# Side-chain swaps in a minibinder against a PaaI family thioesterase

The target was a PaaI family thioesterase from a Gammaproteobacteria bacterium.

Target sequence: MKDYAPAGSGENAVAVVFDKDSGVQQNLGYGIEVFGARGSCITLEVADIHLNRQGIVHGGILSLLLDVAMGYACSGKFSDDAQTPAITLSMSTSYLASVGSGKVIATGRVTGGGYKILFAEAVLTAESGVVIATSSGTMKRGG

Starting binder sequence: SRGKATPADIANLRELFDLAGRSDDVVEDKRLSNAEVRASLRSILREVKAVKERMPPWLRPIADRIIARIERDIRARS

All structures and binding effects described here were predicted by computation, and none was measured in an experiment.

1. The first variant carried R69D, and its predicted effect was neutral relative to the starting design, which served as the reference. In helix 3 of the binder, Arg69 had rested against target Arg109, placing two positive charges close together. Aspartate removed that pairing but formed no lasting contact of its own, so any relief from repulsion may have been offset by lost packing. The swap was not kept.

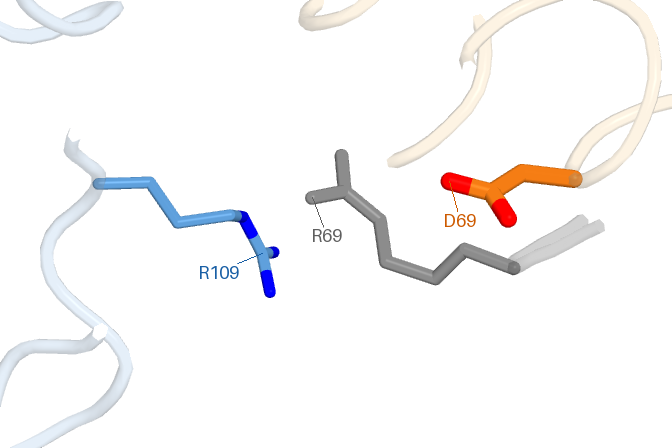
R69D and target Arg109, with the old side chain in gray, the new one in orange and the target residue in blue. Dashes in these pictures mark polar contacts in a single prediction; the discussion ignores those that don't recur across predictions.

2. R14Q, in helix 1, had a negative predicted effect. Binder Arg14 had lain against target Asn12 and Phe35, whereas the glutamine variant could not be placed on the target with confidence. The starting interface may have been too marginal to tolerate a disturbance here, and arginine stayed.

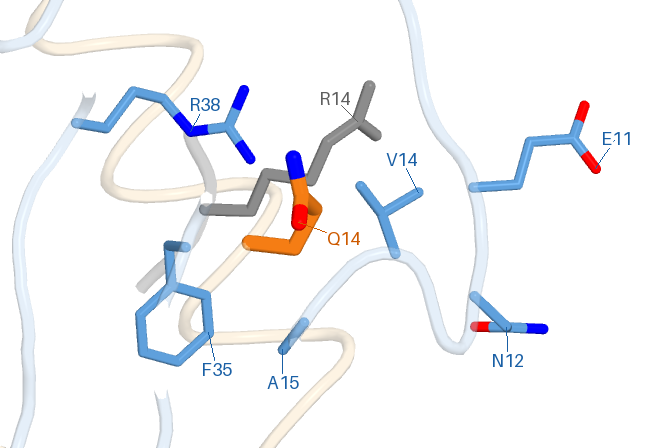
R14Q with nearby target residues, including Asn12, Phe35 and Arg38.

3. For R14Y, at the same position, the predicted effect was also negative. An aromatic ring can in principle pair with a phenylalanine such as target Phe35, but no reliable binding arrangement emerged to show whether tyrosine replaced any of the arginine's contacts. The reference was unchanged.

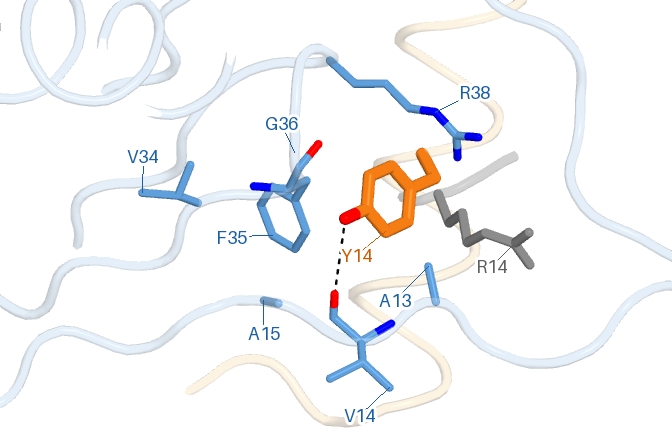
R14Y among target residues including Val14, Phe35 and Arg38.

4. The combination A5N/F17W/D25E came out negative in the prediction and was dropped. In the reference, the binder's loop residue Ala5 had grazed target Glu33. In helix 1, Phe17 had nestled among target Phe35, Arg38, Gly39 and Thr107, and Asp25 had formed a salt bridge with target Arg38. The variant had no trustworthy placement. Tryptophan may have been too bulky for the phenylalanine site, but the three swaps could not be judged separately.

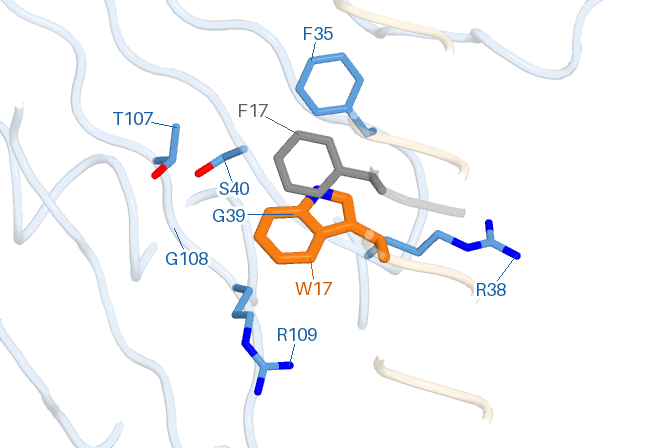
F17W with surrounding target residues, including Phe35, Arg38, Gly39 and Thr107.

5. With D18Q in helix 1, the predicted effect was negative. Binder Asp18 had made only glancing contact with target Arg38, yet the glutamine variant's position on the target was uncertain. So light a contact hardly explained the result, although losing a negative charge near an arginine could have removed some longer-range attraction. Aspartate was retained.

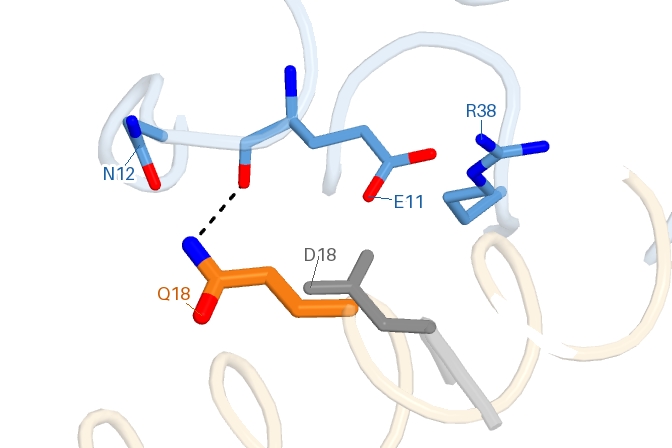
D18Q near target Glu11, Asn12 and Arg38.

6. A20W, further along helix 1, had a large positive predicted effect. Binder Ala20 had made no consistent contact, whereas tryptophan lay against target Arg109. The binder also shifted, so that its Phe17 reached target Ser40 and its Asp24 formed a salt bridge with target Arg109. A broad, electron-rich indole ring suits arginine's flat, positive end, and the gain plausibly came from both this pairing and the new seating. This variant became the reference.

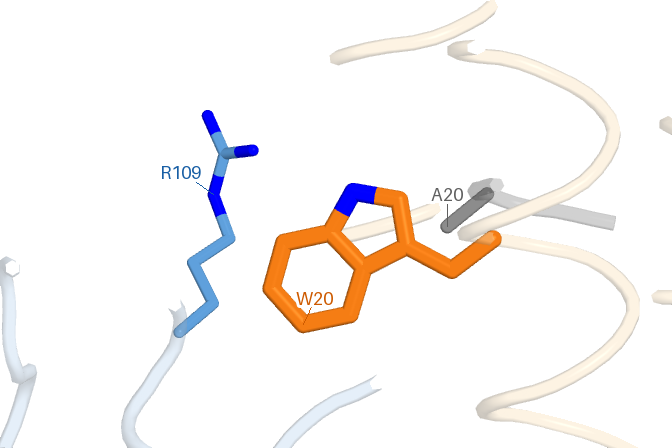
A20W beside target Arg109.

7. The prediction for A5P was positive. In the loop before helix 1, binder Ala5 had only brushed target Glu33, while proline settled against both Glu33 and Thr43 on the target's strands. Its ring adds nonpolar surface and restricts the backbone, either of which may have helped hold the loop there. Pro5 was carried forward with Trp20.

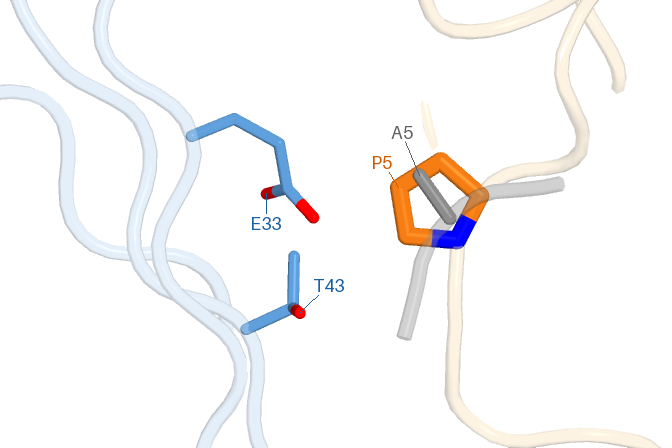
A5P with target Glu33 and Thr43.

8. Together, A11V/R14A/R31S were neutral in predicted effect. Binder Arg14 had contacted target Asn12, Val14 and Phe35 and hydrogen-bonded to the Asn12 backbone. Alanine kept only the contacts with Val14 and Phe35. Binder position 11 gained a faint contact with target Val14, and loop position 31 stayed out of the interface. Arg14 thus appeared dispensable in this setting, perhaps because the binder was now better anchored elsewhere. The reference was retained.

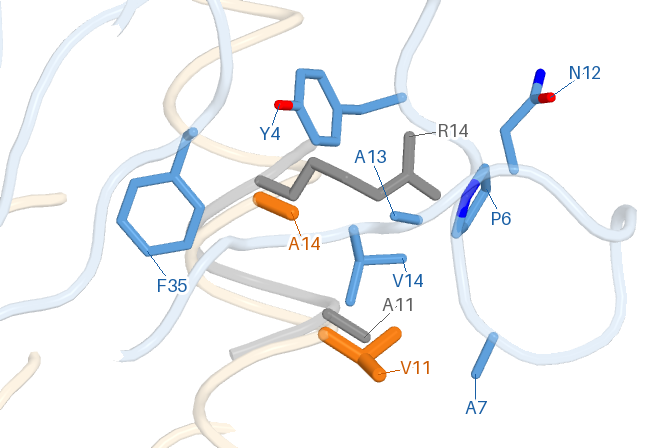
R14A and A11V with target residues including Asn12, Val14 and Phe35.

9. K4R/I10R/R14A produced a positive predicted effect. In the binder's opening loop, Lys4 had lacked a stable partner, but Arg4 hydrogen-bonded to the backbone of target Gly29 and Tyr30 and rested on Gly31. In helix 1, Ile10 had simply leaned on target Glu33, whereas Arg10 added a salt bridge to it and also reached target Ala15 and Val17. Binder Ala14 gave up the hydrogen bond to target Asn12 and sat against Ala13 and Phe35. Arginine's reach and multiple hydrogen-bond donors probably suited this patch of backbone and acidic side chain, though no swap was tested alone. All three entered the reference.

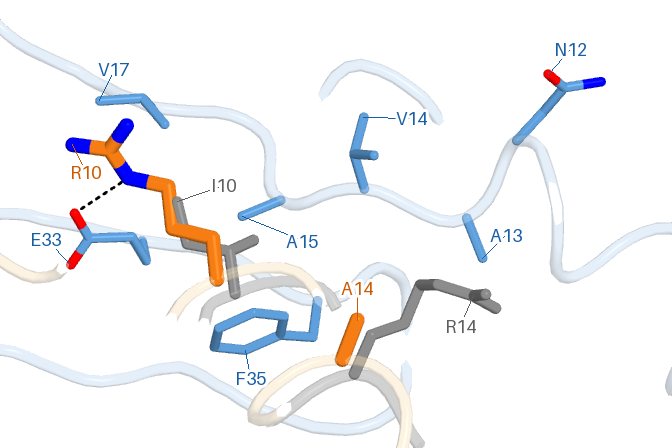
I10R and R14A with target residues including Ala13, Ala15, Val17, Glu33 and Phe35.

10. L19H made no appreciable difference to the prediction. Although this helix 1 position lay next to binder Trp20, neither leucine nor histidine engaged the target steadily. Neighbors in a helix point about a hundred degrees apart, so they can have very different roles. Leucine stayed.

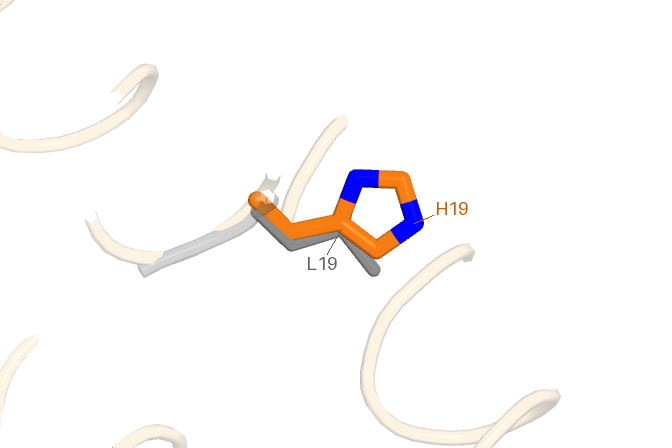
L19H, with no target residue near enough to be drawn.

11. In helix 3, D73A was predicted to be neutral. Binder Asp73 had no regular partner on the target, and alanine found none, which suggested that this charge mattered little to the interface. The swap was left behind.

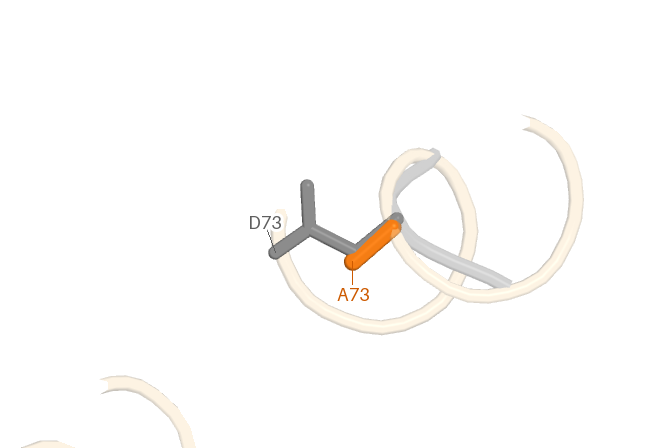
D73A, with no target residue within drawing range.

12. The predicted effect of V26A was likewise neutral. This helix 1 position made no persistent target contact before or after, so trimming the side chain presumably removed nothing the interface used. The reference kept valine.

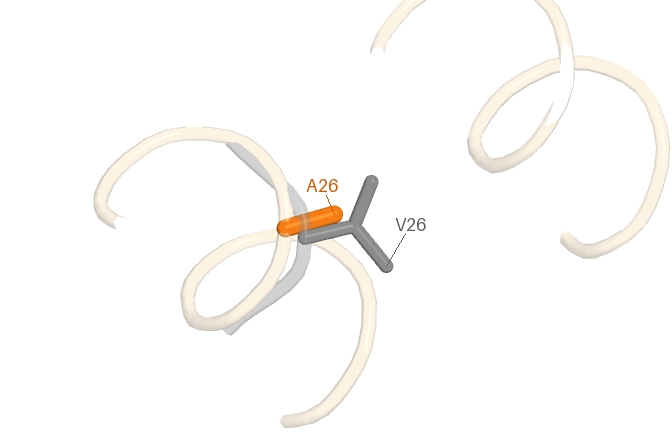
V26A, shown without target residues because none lay close enough.

13. S23A left the prediction essentially unchanged and was not adopted. Alanine generally favors a helix more than serine does, but neither residue held a target contact at this helix 1 site, and any benefit to the fold did not show in the outcome.

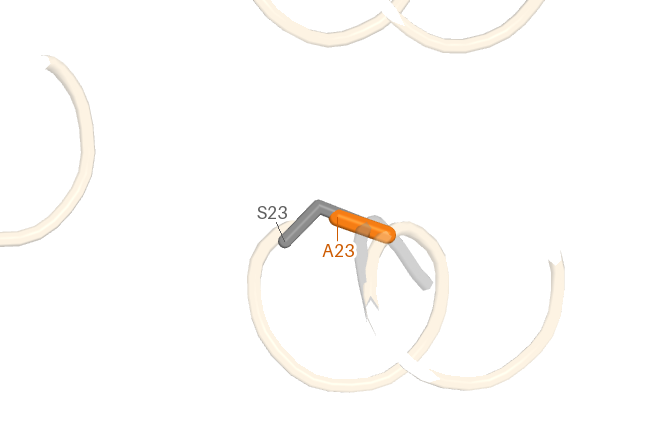
S23A, with the target too distant to appear.

14. For G21S, in helix 1, the predicted effect was neutral. Serine, like glycine, only skimmed target Arg38 and Arg109. Elsewhere, binder Gly3 lost its backbone hydrogen bond to target Thr43, binder Phe17 its contact with target Cys41, and binder Asp25 its salt bridge with target Arg38. These interactions seemed expendable here, and the reference stood.

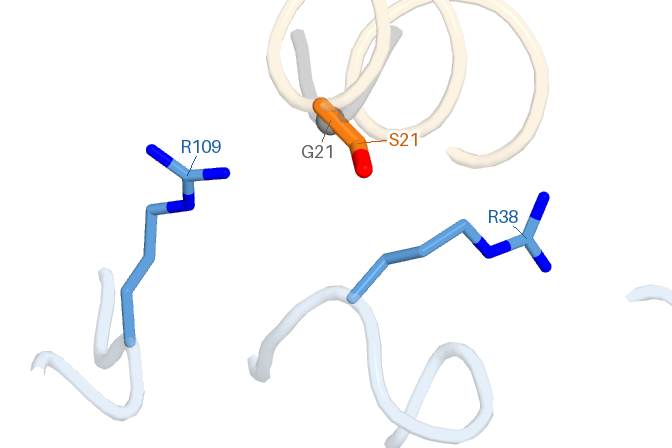
G21S near target Arg38 and Arg109.

15. W20Q gave a negative predicted effect. Where binder Trp20 had lain against target Arg109, glutamine made only marginal contact with it and with Arg38. Binder Phe17 also came away from target Arg38, Gly39 and Ser40. Since both alanine and glutamine fared worse than tryptophan, the large ring probably served both to cover Arg109 and to keep Phe17 seated. Trp20 remained.

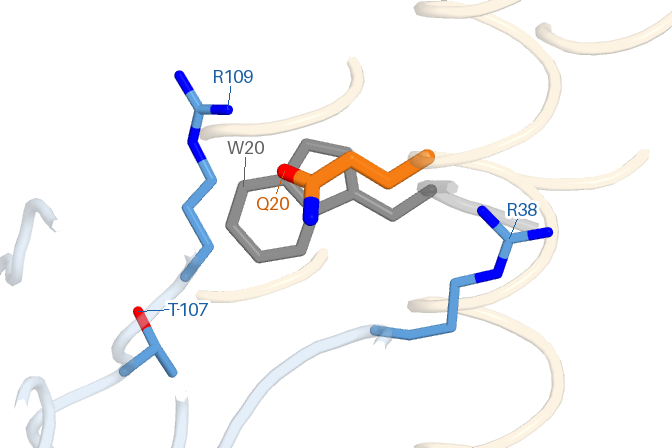
W20Q with target Arg38, Thr107 and Arg109.

16. Reversing a charge with R2E was neutral in the prediction. The binder's loop residue Arg2 had just reached target Glu45, and glutamate lost that contact. The hydrogen bond from binder Gly3 to target Thr43 also disappeared, suggesting that the tip of the chain contributed little. The swap was not kept.

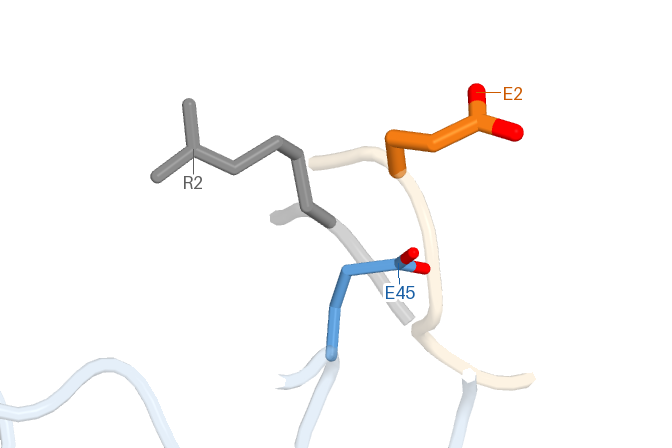
R2E near target Glu45.

17. The predicted effect of A14G/G21A/R65V was negative. Binder Gly14 barely reached target Ala13 and Phe35, where alanine had fitted closely, and Ala21 kept a light contact with target Arg38 but not Arg109. In helix 3, Val65 still met target Val123 but lost the hydrogen bond from Arg65 to target Thr107. Binder Gly3 and Pro5 also left target Thr43, and Phe17 left target Cys41. New packing of binder Asp18 against target Arg38 and a salt bridge from binder Arg69 to target Glu121 apparently did not compensate. The lost hydrogen bond and a helix-loosening glycine were both plausible causes, but neither was isolated. The variant was discarded.

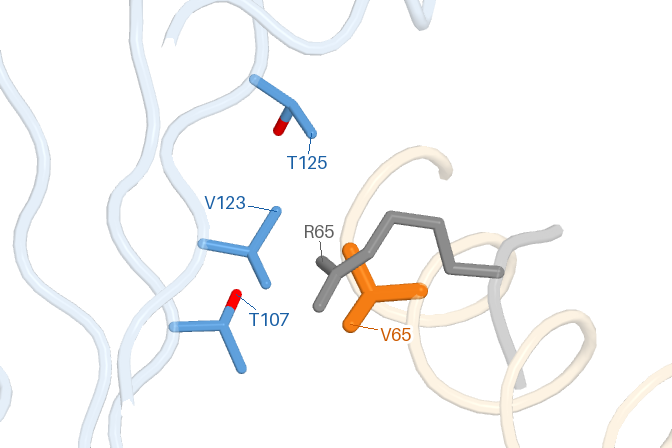
R65V with target Thr107, Val123 and Thr125.

18. R22D, in helix 1, had a neutral predicted effect. Binder Arg22 had grazed target Arg38, and aspartate turned that encounter into a salt bridge. Meanwhile, binder Gly3 lost its hydrogen bond to target Thr43, and Phe17 its contact with target Cys41. With binder Asp18 and Asp25 already paired to Arg38, another acid may have had little to add. The reference did not change.

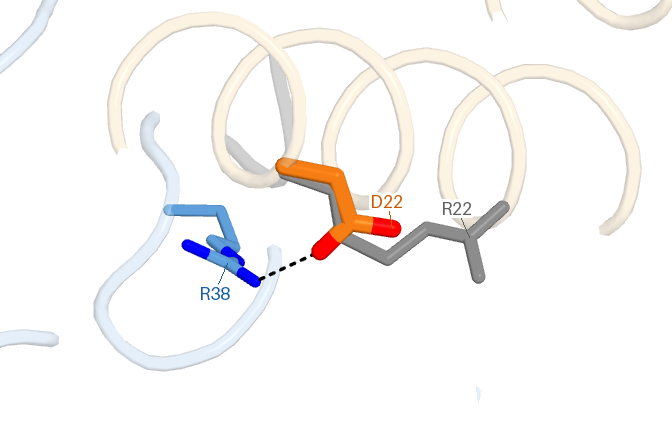
R22D beside target Arg38.

The best design overall was variant 9, which carried K4R/A5P/I10R/R14A/A20W relative to the start. The combined predicted effect was strongly positive, and the interface was modelled with confidence.

Final binder sequence: SRGRPTPADRANLAELFDLWGRSDDVVEDKRLSNAEVRASLRSILREVKAVKERMPPWLRPIADRIIARIERDIRARS

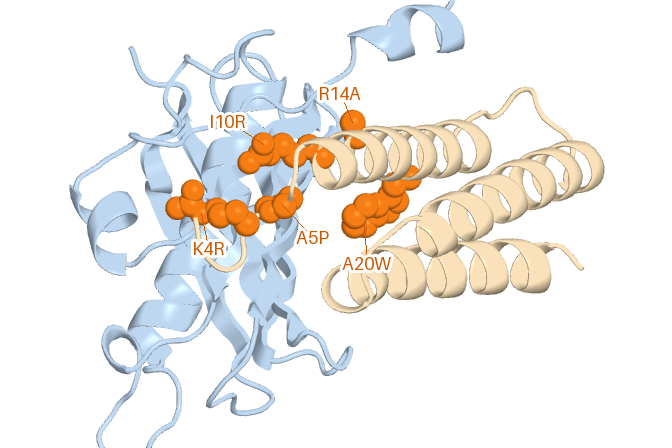
The whole final complex, with the target in pale blue, the binder in pale orange and the side chains that differ from the start as orange spheres.

Against this target, the predictions favored two aromatic side chains on binder helix 1: Phe17 against target Phe35, Thr107 and the stretch from Arg38 to Cys41, and Trp20 against target Arg109. Tryptophan at position 20 had the clearest support from single swaps. Acidic binder residues bordered these rings, with Asp18 and Asp25 paired to target Arg38 and Asp24 to target Arg109.

Nearer the binder's amino terminus, the predictions favored proline at position 5, against target Glu33 and Thr43. They also favored, as a group, Arg4 reaching the target backbone at Gly29 and Tyr30, Arg10 bridging to target Glu33, and a compact Ala14 joining binder Leu13 against target Phe35. On binder helix 3, Trp58, Pro61 and Ile62 laid largely nonpolar surface over the region around target Ile105 and Glu127, though they were never varied, and Arg65 supplied a hydrogen bond to target Thr107.

The predictions disfavored glutamine at binder position 20 and, in the starting design, glutamine at 18 and glutamine or tyrosine at 14. A5N/F17W/D25E and A14G/G21A/R65V were disfavored as combinations. Swaps away from the interface brought no predicted gain, and neither did charge reversals at binder positions 2, 22 and 69, even when one created a salt bridge.